# Changes to a minibinder against a Chitinophaga carboxypeptidase-like regulatory domain-containing protein

Target sequence: MKSFLILWLLLAGCPALAQDNNRSLYIINGKVADSADMAGLNIKKMDVLQGARAAGIMHAGGKRIVLVTLADDQFDVQGLVINEKGQPLRRVKIRPDGRQKGVKTNRKGRFRMAALKAGTTLTVSRNGYRRETRNIFKRPDGVITVTLQKD

Starting binder sequence: GVEKLVKKLIKVLKKYGDSNEAQEEIEKLIKNSGYSEEDQAEAYVRLLVEAIKEKVIGYNLLYLIYKHKDKYEKYPVYQKYSAEADKLVEKLN

This is the structural model for those sequences.
């Protein structure tokens, strides 16, 4: 059964979400996000948790919990990993969460991943550098550029 | 029965934490269980109840439960344990 509240939020361009940015905790496919992450998503459904359940289960401190389920989608992504000087980094591990296979950057600092599921978090790591993460909630506009900072 | 499956699912949560890996394994175990849709509904909602009790509830599990809610909420057994979850939450407040 689809809630009338969920349909209202989607049709109205989510004005309640915009008004409640400081009072809402966004969870997109199980991952903590902020209101900026909501732009352009292909949303299958949205559930709002309020009151005692939000406060008691997740210790949300009076905030609404907005649970976003993305539509099932897969897309190819391309990336580039660079250091702080803009130089490409090879042998950087790109590890998706879940059961999807990871890859490593080539000598030009580039990587490709086929059929990446919407909602995947990529962990970007190499020895000697601070680990970075990227939440991939929608098809990227182009090459994903990740800058790794030295430890 | 379903209780044994739920105990197995709690072990998955403890092994992998509140993670995408746990979510995928839980979905796989329930889907491949051979149980009816009604028993699968029971497994999901009893998992919620037990995860609250065991203090292993997190945002990923919450998302997983609500992802499937529309399919399963029609079953009386789902409604029963959803109400139990609400009572547990009220006691925590």
């Amino acid at each position: 059964m689809k809630s009338f509240l969920i349909l209202w939020l989607l049709l109205a361009g989510c004005p309640a979400l915009a008004q409640d940015n400081n009072r809402s905790l966004y969870i997109i496919n199980g991952k903590v996000a902020d209101s900026a992450d909501m732009a352009g998503l292909n949303i299958k459904k949205m559930d709002v948790l309020q009151g005692a359940r939000a406060a008691g289960i997740m210790h949300a401190g009076g905030k609404r919990i907005v649970l976003v389920t993305l539509a099932d989608d897969q897309f190819d992504v391309q990336g580039l990993v660079i250091n702080e000087k803009g130089q490409p980094l090879r042998r950087v591990k790109i590890r998706p969460d879940g059961r999807q296979k990871g890859v490593k950057t080539n000598r030009k600092g580039r990587f490709r991943m086929a059929a990446l599921k919407a909602g995947t978090t990529l962990t970007v790591s190499r020895n000697g550098y601070r680990r970075e993460t990227r939440n991939i909630f929608k098809r990227p506009d182009g090459v994903i550029t990740v800058t790794l900072q030295k430890d | 029965g379903v209780e044994k499956l739920v105990k197995k699912l709690i072990k998955v949560l403890k092994k992998y934490g509140d993670s995408n890996e746990a979510q995928e394994e839980i979905e796989k175990l329930i889907k491949n269980s051979g149980y009816s849709e009604e028993d699968q509904a029971e497994a999901y909602v009893r998992l919620l109840v037990e995860a609250i009790k065991e203090k292993v509830i997190g945002y990923n599990l919450l998302y997983l439960i609500y992802k499937h809610k529309d399919k399963y909420e029609k079953y009386p057994v789902y409604q029963k344990y959803s109400a139990e979850a609400d009572k547990l939450v009220e006691k925590l407040n």

All structures and effects on binding described here were computed, and should be read as plausible estimates rather than measurements.

## Helices 4 and 5

The first mutant changed binder lysine 69 to leucine and serine 82 to arginine. Lys69 had grazed target Lys45, and Ser82 had hydrogen-bonded to target Arg53. Following these changes, the binder was predicted to bind far more weakly than the starting design, which remained the running best. No reliable bound arrangement emerged. An arginine facing Arg53 could have been repelled, although the two changes were not separated.

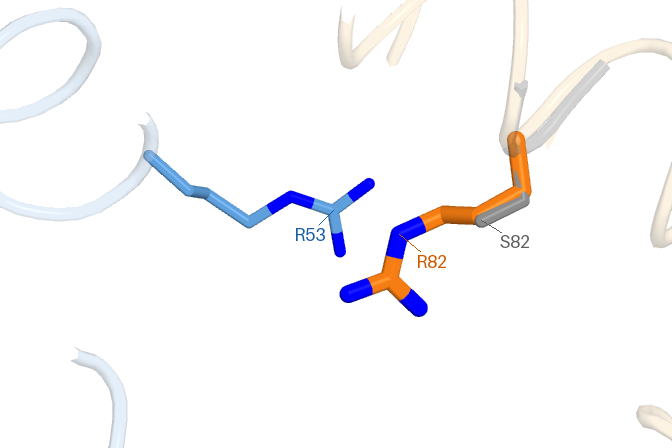
Serine 82 to arginine, overlaid on the earlier design's pose near target Arg53, with the old side chain gray, the new one orange and target residues blue. The close-ups each come from a single predicted structure, whose polar contacts are dashed; the description keeps to bonds found in a majority of the models.

Binder asparagine 60, in faint contact with target Asn29 and Gly30, was changed to histidine. This was predicted to be beneficial for binding and was carried forward. His60 lay against Gly30 and hydrogen-bonded to its backbone. Glycine leaves the main chain accessible, which probably suited a flat, polar ring.

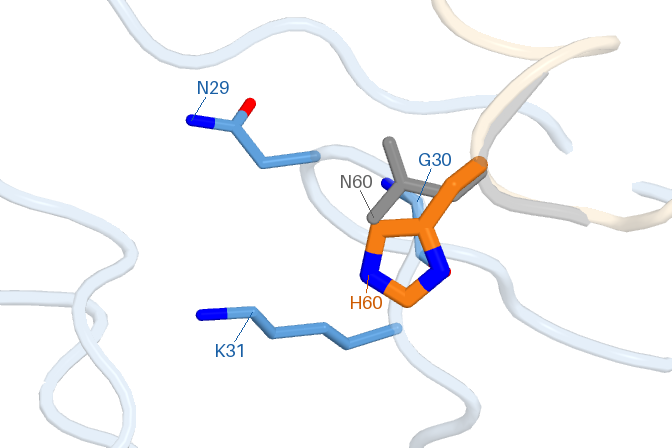
Asparagine 60 to histidine, with target Asn29, Gly30 and Lys31.

Changing binder aspartate 86 to asparagine altered the residue that formed a salt bridge with target Arg53. It was expected to weaken binding severely and was discarded. The mutant could not be placed on the target with confidence. Because asparagine is similar in size but neutral, the missing charge was the likely cause.

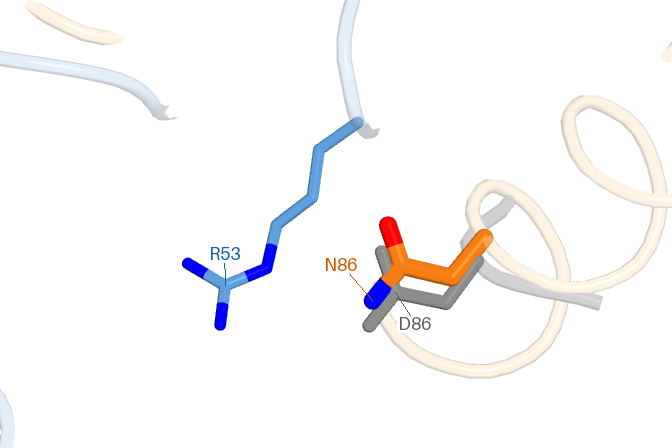
Aspartate 86 to asparagine, with target Arg53.

## Helix 2

Binder asparagine 20, which packed against and hydrogen-bonded to target Asp97, was changed to glutamine. The mutant outperformed the running best in the prediction and replaced it. Gln20 lacked the hydrogen bond but reached both Asp97 and Gly98, while binder Ile52 gained contact with target Ile57. The longer side chain may have fitted this target loop more comfortably.

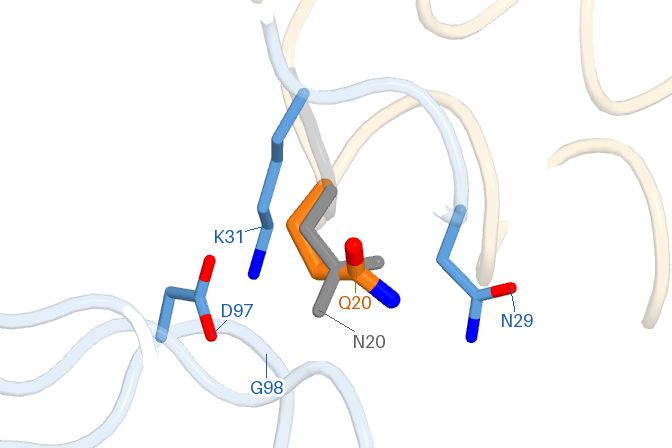
Asparagine 20 to glutamine, with target Asn29, Lys31, Asp97 and Gly98.

## Helices 3 and 4

Binder histidine 60 to tyrosine was combined with tyrosine 66 to phenylalanine. His60 had bonded to the target's Gly30 backbone. Tyr66 had packed against target Asp47, Leu49 and Leu67, and made a hydrogen bond to Arg53 and a backbone hydrogen bond with Lys45. Following these changes, modelled binding was much weaker, and neither was kept. Tyr60 touched Gly30 and Lys31 without a hydrogen bond, and Phe66 lost Leu49 and Arg53. Either position could have been responsible.

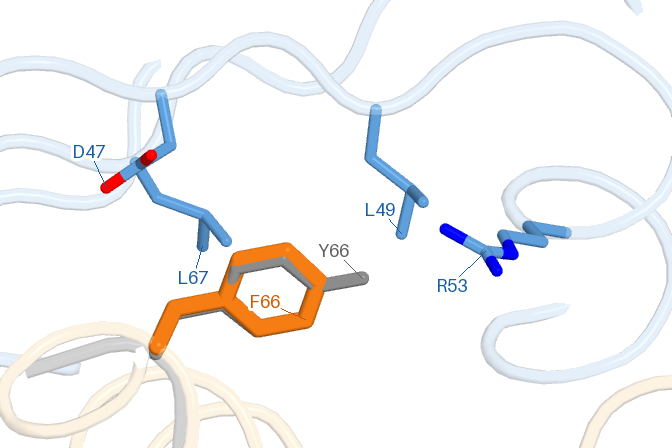
Tyrosine 66 to phenylalanine, with target Asp47, Leu49, Arg53 and Leu67.

Binder leucine 48, which had no consistent contact with the target, was changed to tyrosine. The change was predicted to benefit binding and joined the running best. Tyr48 only brushed target Ile57, while binder Ile52 lost that same partner and binder Val89 lost target Ala52. These contacts did not explain the gain.

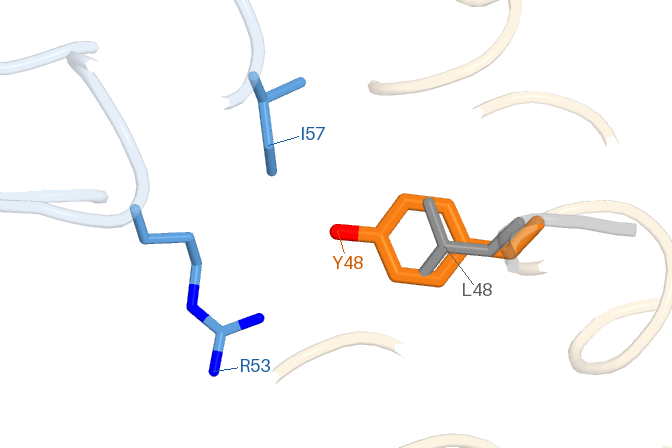
Leucine 48 to tyrosine, with target Arg53 and Ile57.

## Helix 4 and the target's strands

Binder tyrosine 59, which covered target Leu25, Ile27, Val32 and Met58, was changed to arginine. This was expected to weaken binding and was not retained. Arg59 kept Ile27 and Met58 and added a hydrogen bond to the Gly30 backbone. A long, charged side chain was probably a poor match for this hydrophobic patch.

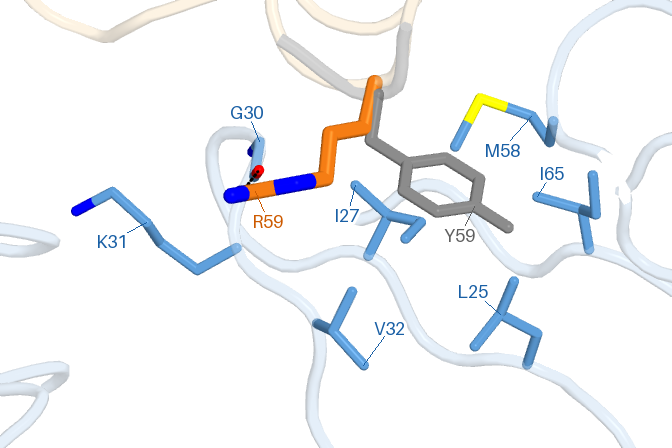
Tyrosine 59 to arginine, with target residues including Leu25, Ile27, Gly30, Val32 and Met58.

The next mutant paired binder leucine 62 to isoleucine with aspartate 70 to glutamate. Leu62 had packed against target Leu49, Met58 and Leu67, and Asp70 had formed a salt bridge with target Lys45, close to the like-charged Asp47. The mutant underperformed the running best in the prediction and was dropped. Ile62 exchanged Leu49 for Ile57, and Glu70 made no lasting contact. Altered branching, the lost salt bridge or both may have mattered.

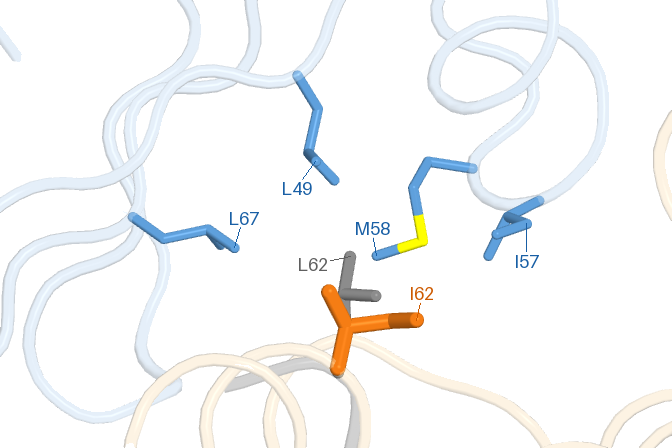
Leucine 62 to isoleucine, with target Leu49, Ile57, Met58 and Leu67.

Binder lysine 67, which lightly touched target Lys45 and Thr69, was changed to leucine. Following this change, the binder was predicted to bind more weakly, so lysine stayed. Leu67 made the same marginal contacts, leaving the decline unexplained.

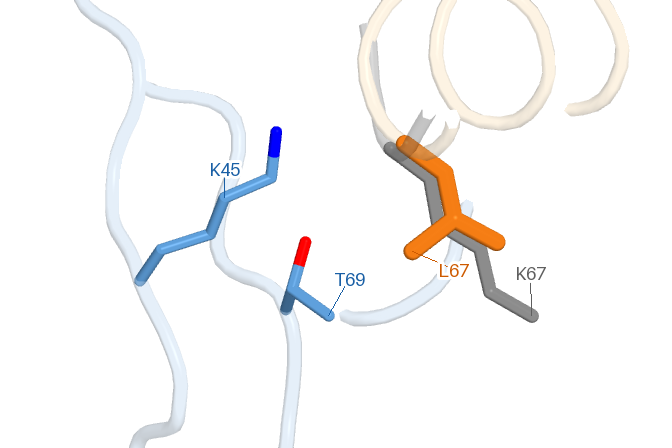
Lysine 67 to leucine, with target Lys45 and Thr69.

Binder tyrosine 59 to alanine was applied with tyrosine 63 to histidine. Tyr59 had covered the target's hydrophobic patch around Ile27, and Tyr63 had packed against target Asn29, Gly30 and Thr69, with a hydrogen bond to Asn29. The pair was predicted to be beneficial, and both were carried forward. Ala59 touched only Ile27, His63 kept the packing without the hydrogen bond, and binder Tyr48 now packed against target Ile57. Smaller side chains may have let the helix settle better, but neither change could be credited alone.

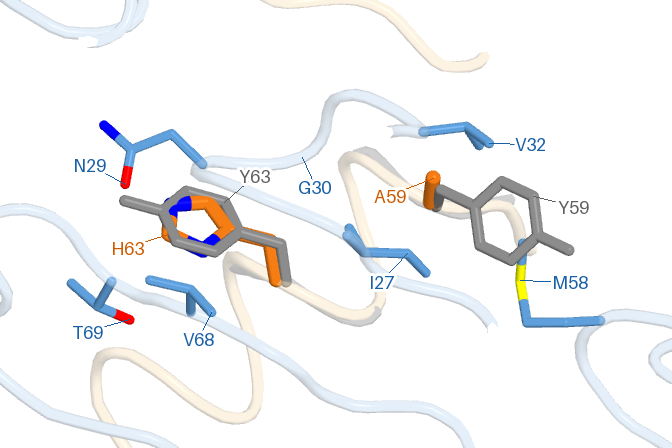
Tyrosine 63 to histidine and tyrosine 59 to alanine, with target residues including Ile27, Asn29, Gly30 and Thr69.

Binder tyrosine 48 to phenylalanine was then combined with histidine 60 to tyrosine. Tyr48 had rested on target Ile57, and His60 on target Gly30 and Lys31. The changes were expected to weaken binding greatly and were set aside. Both new rings kept their packing partners, but the hydrogen bond to the Gly30 backbone disappeared. Its loss in both Tyr60 mutants suggested that it mattered, although each carried a second change.

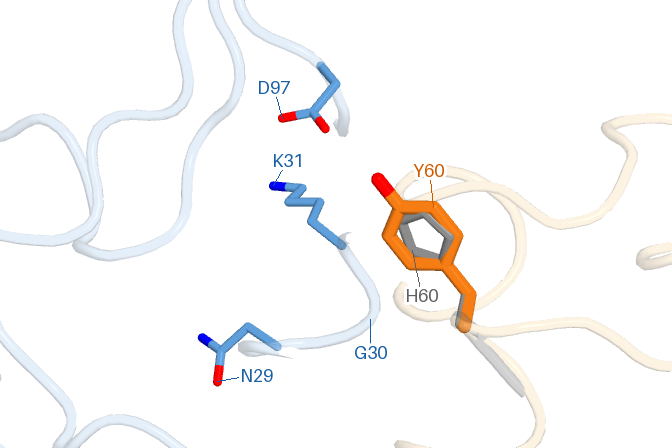
Histidine 60 to tyrosine, with target Asn29, Gly30, Lys31 and Asp97.

## Helix 4 and the surface around target Leu49

Binder leucine 62, now nestled among target Leu49, Ile57, Met58 and Leu67, was changed to asparagine. The mutant fell far below the running best in the prediction and was discarded. It yielded no dependable model of the complex, presumably because a polar amide is costly to bury among nonpolar side chains.

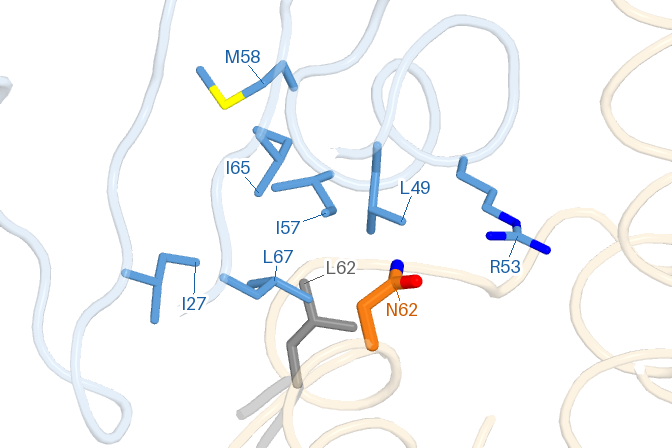
Leucine 62 to asparagine, with target residues including Leu49, Ile57, Met58 and Leu67.

Binder tyrosine 66, still lying across target Asp47, Leu49 and Leu67, was changed to isoleucine. Following this change, computed binding was much weaker, and tyrosine was retained. Ile66 kept Asp47, Leu67 and the backbone hydrogen bond with Lys45, but lost Leu49. A short, branched side chain apparently could not replace the broad ring.

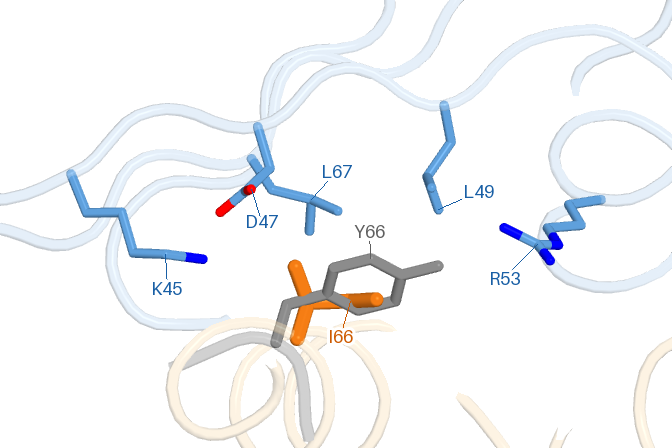
Tyrosine 66 to isoleucine, with target Lys45, Asp47, Leu49, Arg53 and Leu67.

Binder tyrosine 66 to leucine was paired with lysine 67 to serine. Tyr66 had the contacts just described, and Lys67 had skimmed target Lys45 and Thr69. The pair was predicted to be highly detrimental and was not adopted. Leu66 touched only Leu49, and the backbone hydrogen bond with Lys45 passed to Ser67. Binder His60 and His63 gained contacts, while Leu62 and Asn93 lost some. The result again suggested a need for the ring, though Ser67 may have contributed.

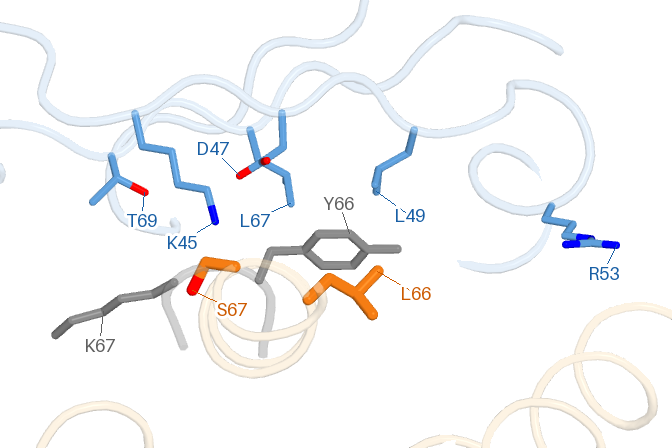
Tyrosine 66 to leucine and lysine 67 to serine, with target residues including Lys45, Asp47, Leu49 and Leu67.

Binder leucine 62 to phenylalanine was combined with aspartate 86 to asparagine. Leu62 had occupied the target's hydrophobic cluster, and Asp86 had paired with target Arg53. The changes were expected to weaken binding sharply, and both were dropped. Phe62 lost Met58, Asn86 scarcely reached Arg53, and binder Ile57, His63 and Tyr66 also lost contacts. Since Asn86 had been damaging alone, the effect of Phe62 remained uncertain.

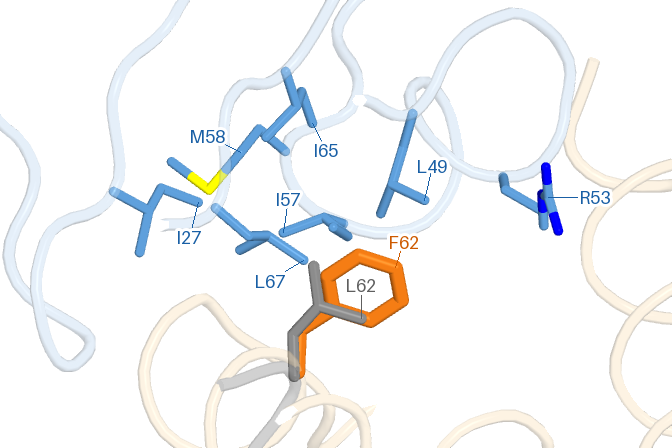
Leucine 62 to phenylalanine, with target residues including Leu49, Ile57, Met58 and Leu67.

## Helices 2 and 4

Binder glutamate 21 to alanine was tested with tyrosine 66 to phenylalanine. Glu21 had packed against target Gly98 and bonded to its backbone, while Tyr66 had spanned target Asp47, Leu49 and Leu67. The mutant underperformed the running best in the prediction and was not kept. Phe66 preserved the tyrosine's contacts, whereas Ala21 only grazed Gly98. The lost hydrogen bond was a plausible cause, but a role for the tyrosine hydroxyl could not be excluded.

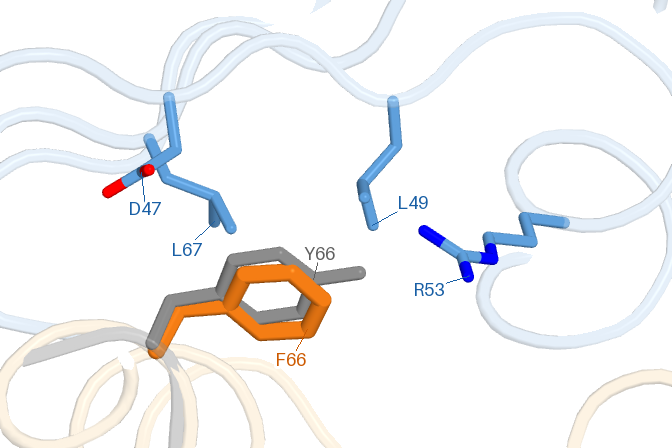
Tyrosine 66 to phenylalanine, with target Asp47, Leu49, Arg53 and Leu67.

Binder glutamate 24, which touched target Gly98 and hydrogen-bonded to the Arg99 backbone, was changed to aspartate. Following this change, the binder was predicted to bind about as strongly as before, and the running best stood. The shorter Asp24 hardly reached either residue, suggesting that these contacts contributed little.

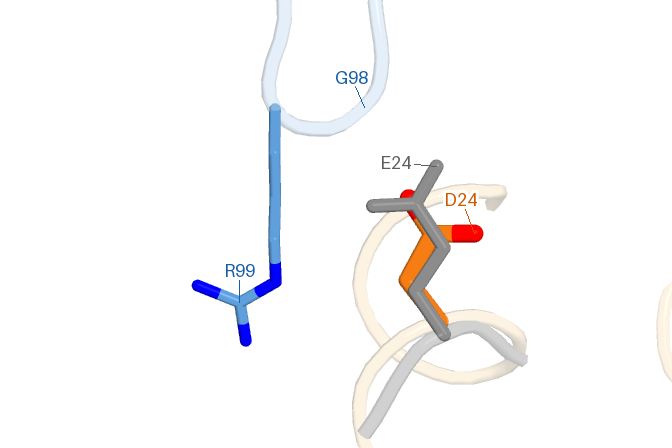
Glutamate 24 to aspartate, with target Gly98 and Arg99.

Binder alanine 59, in contact with target Ile27, was changed to serine. This was predicted to be roughly neutral for binding, and alanine was kept. Ser59 retained Ile27 and added a hydrogen bond to the Gly30 backbone, which perhaps only repaid the cost of stripping water from its hydroxyl.

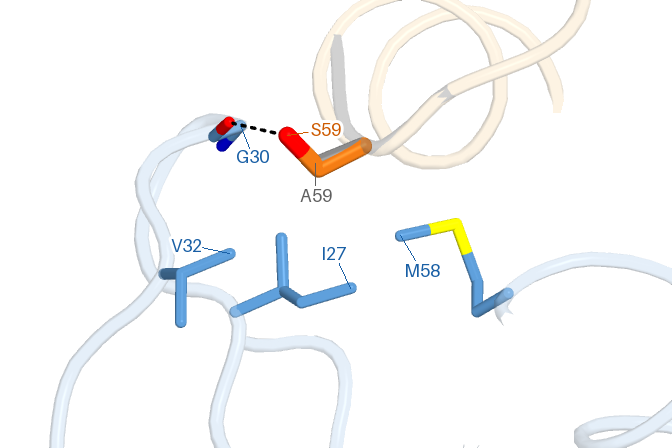
Alanine 59 to serine, with target Ile27, Gly30, Val32 and Met58.

## The complete interface

The best design carried asparagine 20 to glutamine, leucine 48 to tyrosine, tyrosine 59 to alanine, asparagine 60 to histidine and tyrosine 63 to histidine. It was predicted to bind far better than the starting design, with a confidently modelled interface.

Final binder sequence: GVEKLVKKLIKVLKKYGDSQEAQEEIEKLIKNSGYSEEDQAEAYVRLYVEAIKEKVIGAHLLHLIYKHKDKYEKYPVYQKYSAEADKLVEKLN

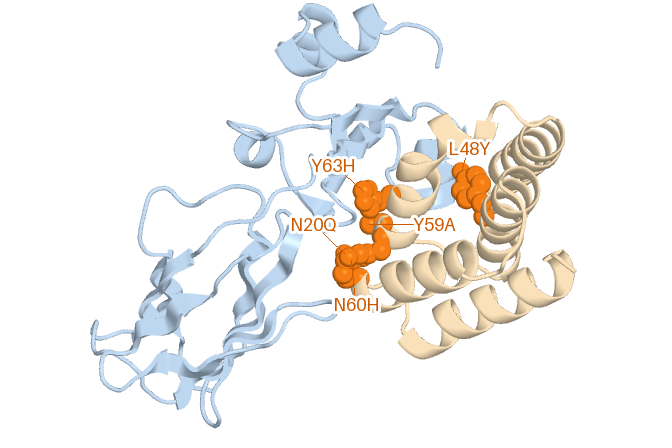
The final complex, with the target pale blue, the binder pale orange and side chains that differ from the start as orange spheres.

The predictions favored three binder anchors: leucine at 62 among target Leu49, Ile57, Met58 and Leu67; an aromatic ring at 66, with tyrosine the best supported, across target Asp47, Leu49 and Leu67; and aspartate at 86 opposite target Arg53.

Around these, they favored binder His60 against the target's Gly30 backbone, Gln20 at the target's Asp97–Gly98 loop, Tyr48 near target Ile57, and a small residue at 59 together with His63. Binder Glu21 and Asp70 appeared worth keeping, on the evidence of paired changes only, whereas position 24 tolerated either acidic residue.

The predictions argued against a polar amide at binder position 62, an aliphatic side chain at 66, loss of the charge at 86, arginine at 59 and leucine at 67. Tyrosine at 60 and arginine at 82 were also suspect, although neither was tested alone.